The surface that this nanobody covers on excinuclease ABC subunit C, from Cytophagales, combines a β-strand with neighbouring helices and loops. It offers a hydrophobic patch, exposed backbone groups and several acidic side chains. All structures and binding effects described here are computed, not measured.

Target sequence: MHTVYIIYSPSTDRYFIGQTKNLRISLWQHNAKTNPATAAGKPWEVKFTQQFDTRNEALSLEMKLKNRNREQIEEIISEAQTA

Starting nanobody, numbered sequentially along the chain: QVQLVESGGGLVQAGGSLRLSCAASGLTFFLYAMAWFRRAPGKEREFVAAIGASGESTYYADSVKGRFTISRDHAKNTVSLQMNSLRPEDTAVYYCAARRGGGSEYSFLRSSYLYWGQGTRVTVSA

In the binder's CDR1, F30 and L31 cover the hydrophobic patch around target F48, L61 and I76, while T28 and Y32 hydrogen-bond to target E79. CDR2 meets target E57. In CDR3, R100 bonds to target Q50 and the backbones of T49 and A80, and S104 bonds to target D53. Each step edits the baseline, meaning the best binder so far.

Step 1 makes the edit G103R in CDR3, where the glycine only grazes target D53. Predicted binding is stronger, and this design becomes the baseline. The arginine lies against target M1, Q51 and F52 and forms a salt bridge with D53, so the gain probably comes from reaching surface that glycine leaves uncovered.

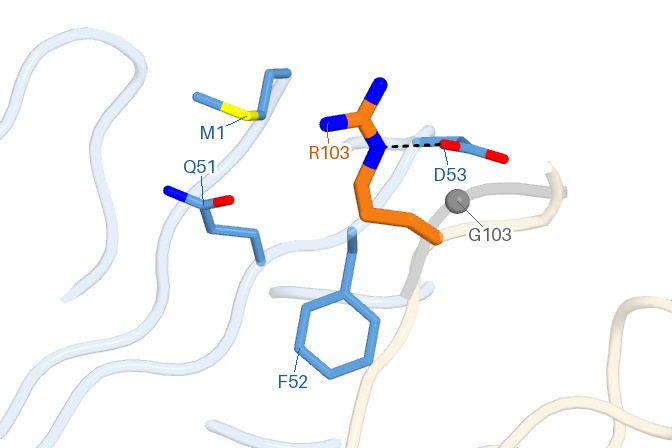
G103R beside target M1, Q51, F52 and D53, with the old side chain gray, the new one orange and target residues blue. These views use one predicted model apiece and draw its polar contacts as dashes; the text counts only contacts that most of the models share.

Step 2 tries S57N in CDR2, replacing a serine that hydrogen-bonds to target E57. Predicted binding is essentially unchanged, so the serine stays. Asparagine bonds to the same glutamate, and one donor apparently serves as well as the other.

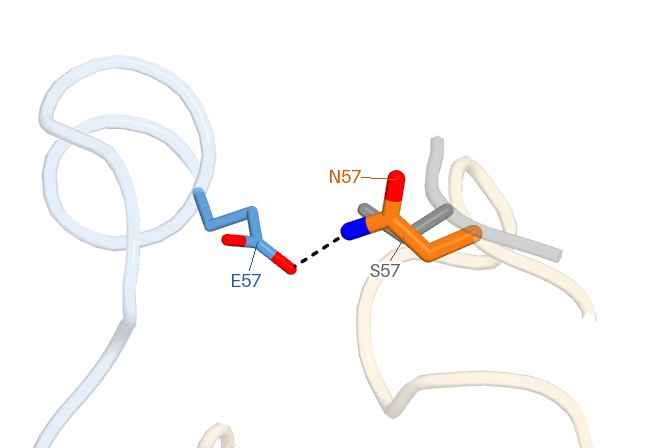
S57N beside target E57.

Step 3 pairs F30L with the reversal R103G. The phenylalanine rests on target L61, K64, L65 and R68, and the arginine spans M1 and Q51 to D53. The pair is predicted to be severely damaging and is dropped. No reliable binding arrangement emerges. Losing packing in two loops at once is a plausible cause, though the share of each edit is unknown.

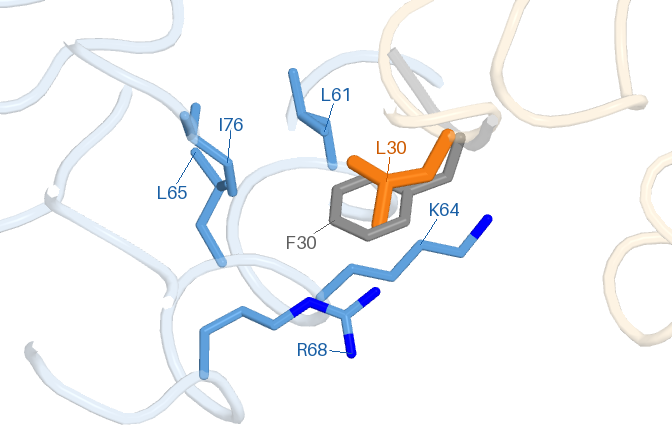
F30L with target L61, K64, L65, R68 and I76.

In step 4, F30R alone replaces the ring that lies on target L61, K64, L65 and R68. Predicted binding is far weaker, and F30 is retained. The binder can no longer be placed with confidence. Arginine probably fits poorly because it trades a nonpolar face for a positive charge near the target's lysine and arginine.

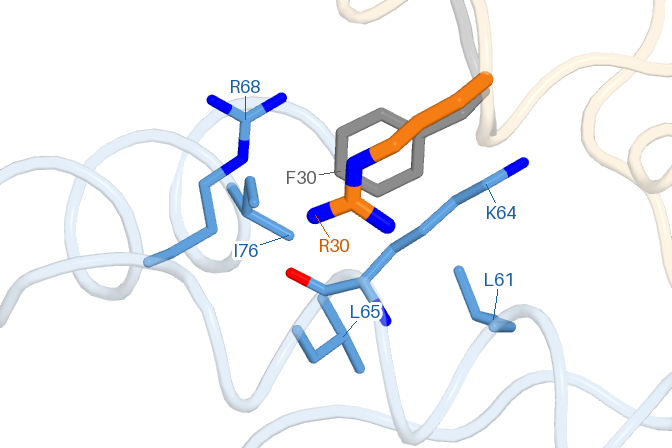
F30R laid onto the earlier design's pose, with target L61, K64, L65, R68 and I76.

Step 5 introduces R103Q, removing the side chain that covers target M1, Q51 and F52 and pairs with D53. The edit is predicted to be tolerated, with no clear gain, so the baseline keeps arginine. Glutamine holds on to M1 and Q51 but loses F52 and the salt bridge. This suggests that packing against M1 and Q51 matters more here than charge.

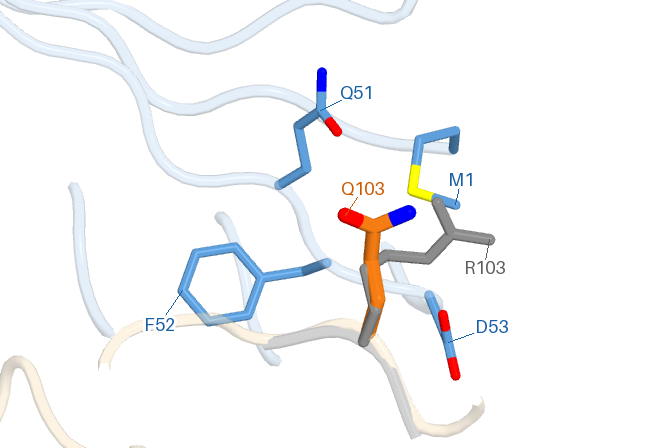
R103Q with target M1, Q51, F52 and D53.

Step 6 combines F30G, at the contact with target L61, K64, L65 and R68, with L114Y, whose leucine touches the target's terminal A83. Together they are predicted to destabilize the complex greatly, and neither is kept. The model finds no dependable pose. Stripping away the F30 side chain is the likelier cause, given the sensitivity seen in step 4, but the tyrosine's effect cannot be separated.

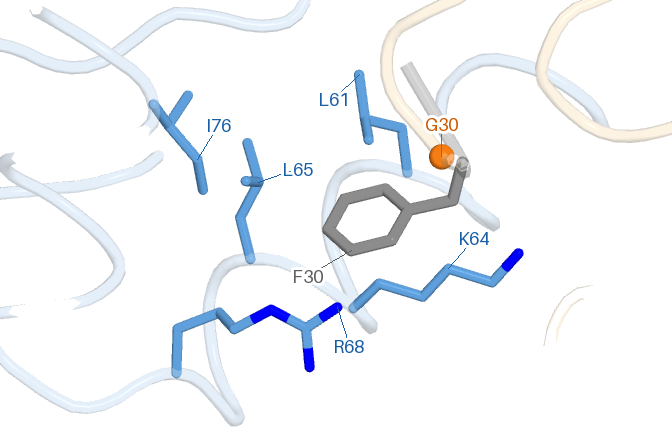
F30G with target L61, K64, L65, R68 and I76.

Step 7 changes two CDR2 neighbours through G52S and A53P. The glycine has no consistent contact, and the alanine only brushes target Q50. Predicted binding is improved, and both edits enter the baseline. Binder S52 hydrogen-bonds to target E57 and P53 rests against target F52, although binder E56 now sits near the like-charged E57. Either new contact could account for the gain, and proline may also stiffen the loop.

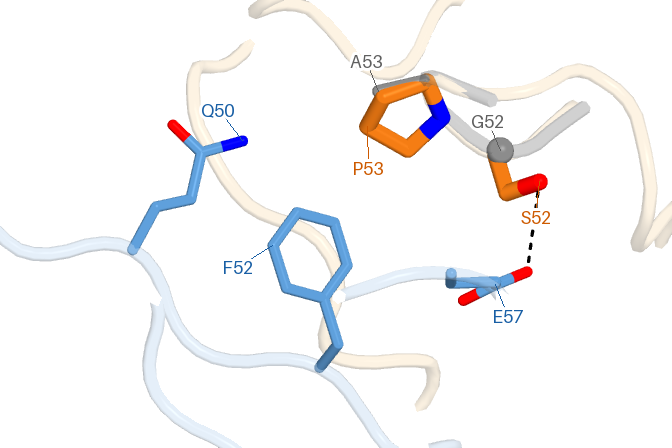
G52S and A53P with target Q50, F52 and E57.

Step 8 returns to S57N in this altered loop, where the serine now makes only slight contact with target E57. Again predicted binding is about the same, and the baseline stands. Asparagine forms a hydrogen bond to E57, but an exposed bond competes with water and may add little.

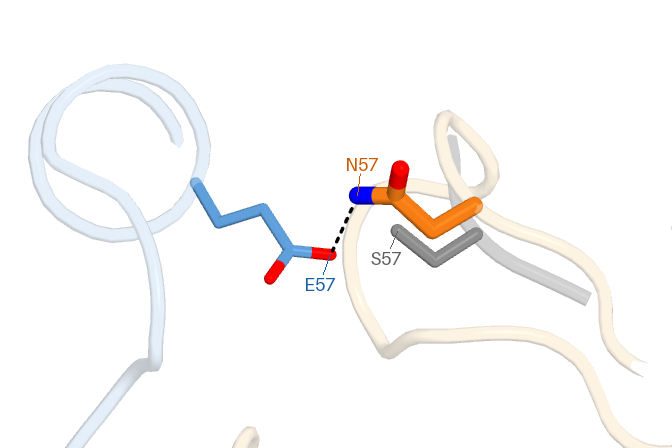
S57N next to target E57.

In step 9, T28S removes a methyl group from a CDR1 residue that touches target I76 and bonds to E79 through both backbone and side chain. The edit is expected to hurt binding and is set aside. Serine preserves both hydrogen bonds but loses I76, which points to the small hydrophobic contact as a useful part of threonine's role.

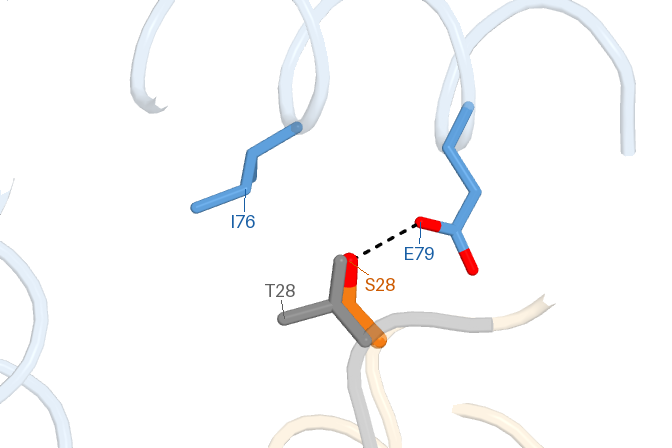
T28S with target I76 and E79.

Step 10 tests G101H at a CDR3 glycine that skims target Q50 and Q51. Predicted binding is reduced, so glycine remains. Histidine makes only a glancing contact with Q50, while binder R100 now bonds to Q50 through its backbone instead of its side chain. The added bulk seems to disturb the loop without supplying any packing.

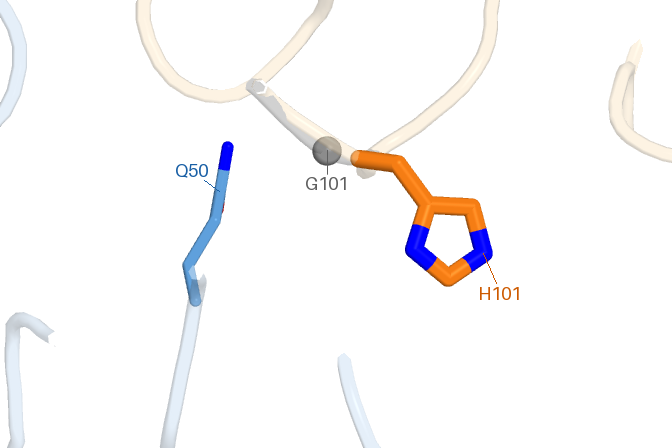
G101H beside target Q50.

Step 11 makes F30M and P53S together. In the baseline, the phenylalanine contacts target L61, K64 and R68, and the proline contacts target F52. The result is weaker predicted binding, and both edits are discarded. Methionine keeps the same partners, whereas serine scarcely reaches Q50 and F52, and binder R103 also loses F52. Uncovering F52 may explain the decline, though methionine could also be a poorer fit than the ring.

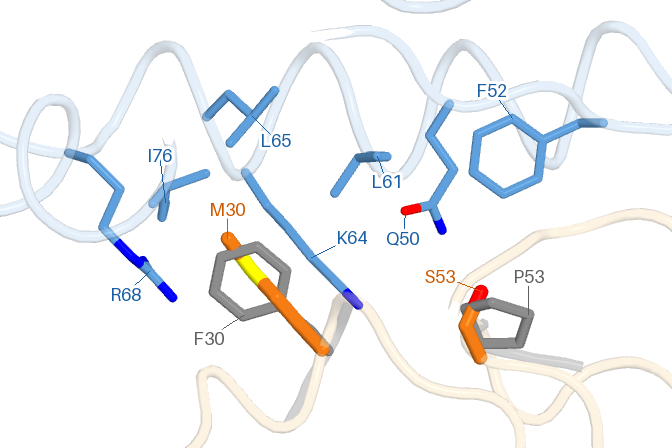
F30M and P53S with target residues including F52, L61, K64 and R68.

Step 12 joins E56A, which removes the negative charge near target E57, to R103L. The arginine contacts target M1, Q51, F52 and D53 and shares a backbone hydrogen bond with Q51. This combination is predicted to destabilize the complex and is not adopted. Alanine only grazes E57, and leucine only D53. Binder S54 gains a backbone bond to E57, but G102 loses its bond to Q51, and L31 and Y32 lose some packing. Loosening CDR3 from the strand probably outweighs any relief of repulsion.

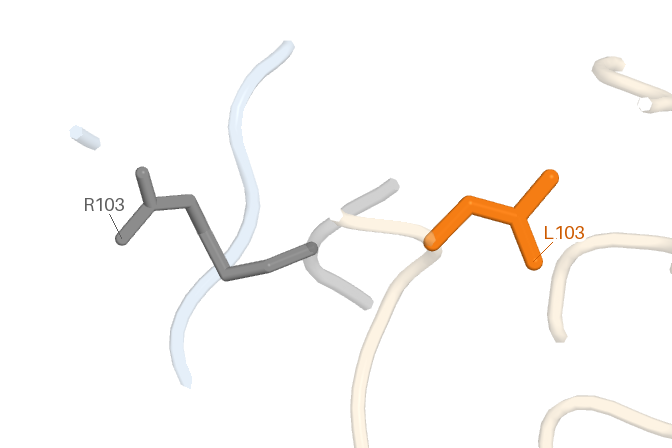
R103L with the old binder laid onto the new pose, and no target residue close enough to be drawn.

Step 13 applies Y32F and G102T. The tyrosine leans on target E79 and hydrogen-bonds to it, while the glycine bonds backbone to backbone with target Q51. Predicted binding is sharply reduced, and the baseline is kept. Phenylalanine, lacking the hydroxyl, hardly meets E79, and threonine sits loosely along Q50 to D53 without the backbone bond. Despite some new contacts elsewhere, binder R103 slips off Q51 and F52, and L31 off I76. Each edited position loses a hydrogen bond, so both may contribute.

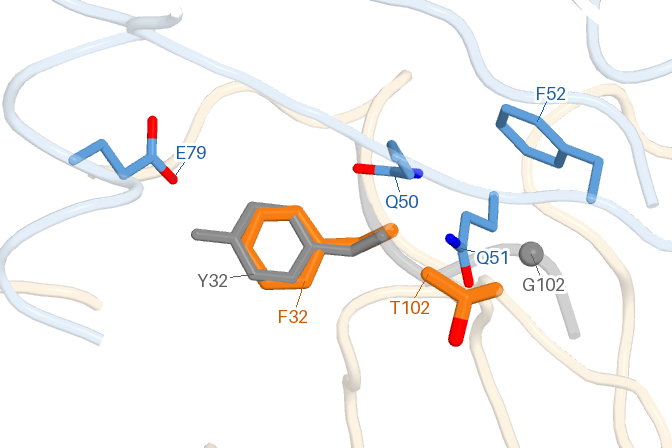
Y32F and G102T with target Q50, Q51, F52 and E79.

Step 14 edits the same partners of target E79 and Q51, this time as Y32E and G102L. The pair is expected to hurt binding badly and is rejected. There is no trustworthy pose to inspect. Chemically, glutamate could repel E79 and leucine could crowd the strand, but neither effect is isolated.

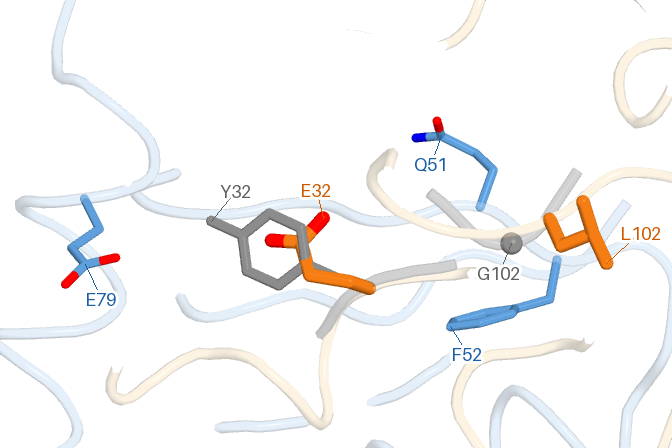
Y32E and G102L with target Q51, F52 and E79.

In step 15, G101Y puts an aromatic ring where glycine lightly touches target Q50 and Q51. Predicted binding is weaker, and the edit is dropped. Tyrosine merely brushes Q51. Binder F30, S54 and R100 pick up contacts, but R103 loses its packing against Q51 and F52. As with histidine, a large residue here appears to unsettle its neighbours while adding little itself.

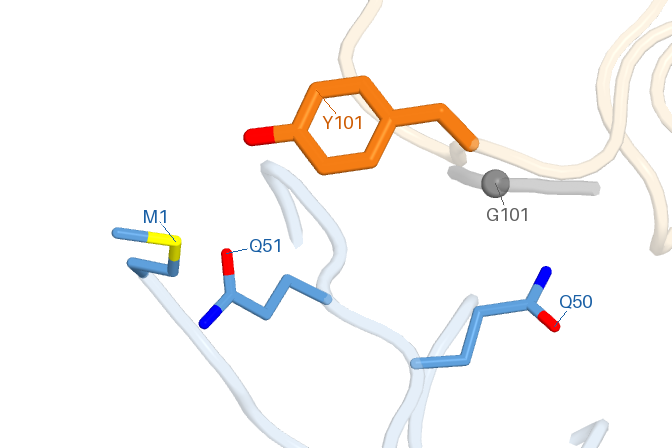
G101Y with target M1, Q50 and Q51.

Step 16 tries E56H on the binder glutamate that lies close to target E57. Predicted binding is effectively unchanged, leaving E56 in place. Histidine removes the like-charge pairing but makes only faint contact with E57, which suggests that the repulsion costs little.

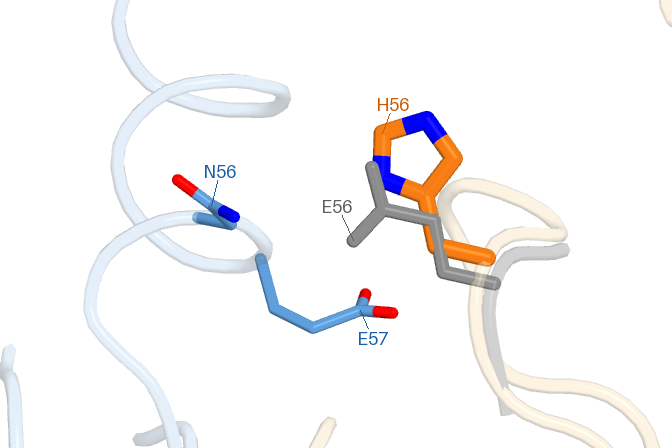
E56H beside target N56 and E57.

Step 17 examines F30L by itself, at the contact with target L61, K64 and R68. The edit is predicted to be damaging, so phenylalanine stays. Leucine retains only K64, while binder Y32 loses its packing against E79 and R100 its bond to Q50. Hydrophobic character alone seems insufficient, as the smaller side chain does not span the patch.

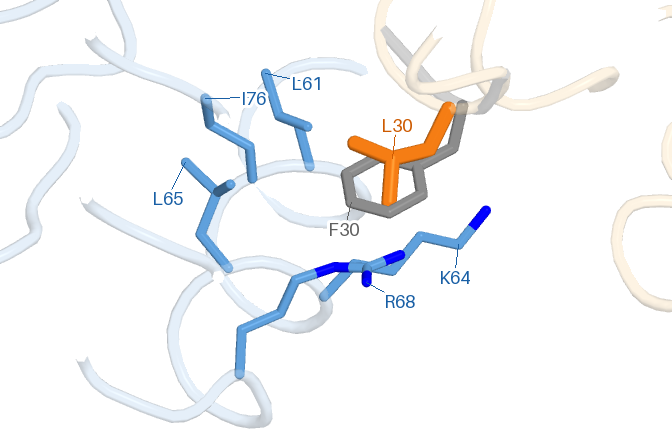
F30L with target L61, K64, L65, R68 and I76.

Step 18 makes L114K in CDR3, where leucine rests against target A83. This edit is predicted to be advantageous and joins the baseline. Lysine keeps the A83 contact and adds a hydrogen bond to the backbone of target T82. Its hydrocarbon stem probably stands in for leucine, while its amino group supplies a donor that leucine lacks.

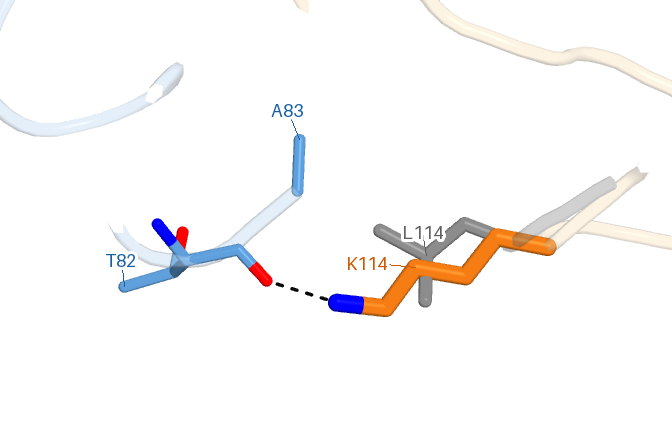
L114K with target T82 and A83.

Step 19 introduces G102Q at the glycine whose backbone bonds to that of target Q51. Predicted binding is much weaker, and glycine is retained. Glutamine loses the bond and only skims Q51. Binder S54 and K114 gain hydrogen bonds, but Y32, S57 and R103 each lose an interaction. Because this edit stands alone, it suggests that close approach to the strand depends on glycine, consistent with steps 13 and 14.

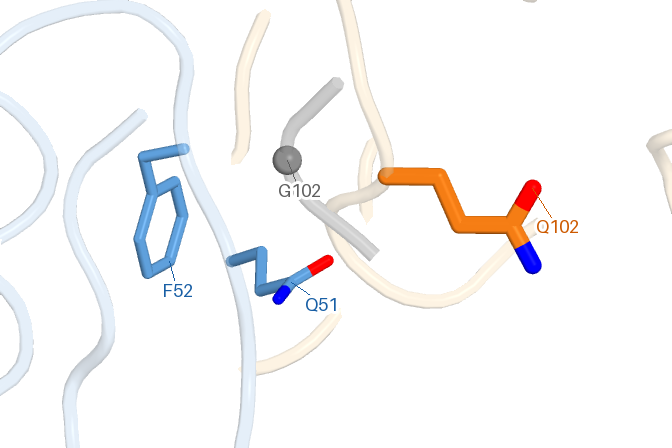
G102Q with target Q51 and F52.

The best design overall is that of step 18, carrying G52S, A53P, G103R and L114K. Its predicted binding is far stronger than that of the starting nanobody, and its interface is modelled with confidence.

Final sequence: QVQLVESGGGLVQAGGSLRLSCAASGLTFFLYAMAWFRRAPGKEREFVAAISPSGESTYYADSVKGRFTISRDHAKNTVSLQMNSLRPEDTAVYYCAARRGGRSEYSFLRSSYKYWGQGTRVTVSA

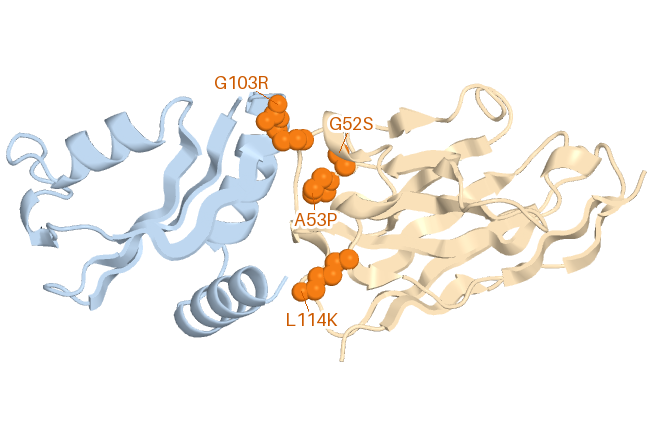
The final complex, with the target pale blue, the binder pale orange and side chains that differ from the start as orange spheres.

Against this target's helices, the predictions favor a binder with phenylalanine at position 30 to span target L61, K64 and R68, and threonine at 28 to touch I76 while bonding to E79. Binder L31 and Y32 complete this region, the leucine against target F48 and I76 and the tyrosine against E79, although neither is tested alone.

Along the target's strand, they favor glycines at binder positions 101 and 102, between R100, which bonds to target T49 and Q50, and a long polar residue at 103, arginine or glutamine, that reaches M1 and Q51. At the edges, the preferred binder has serine 52 and proline 53 together, facing target E57 and F52, and lysine 114 to reach the backbone of T82. Binder positions 56 and 57 accept histidine and asparagine, respectively, without predicted gain.

The edits to avoid are those that shrink or charge F30, trim T28, or add bulk at G101 or G102. In these predictions, preserving packing and backbone contact with the strand matters more than keeping the salt bridge to target D53 or removing the like charge near target E57.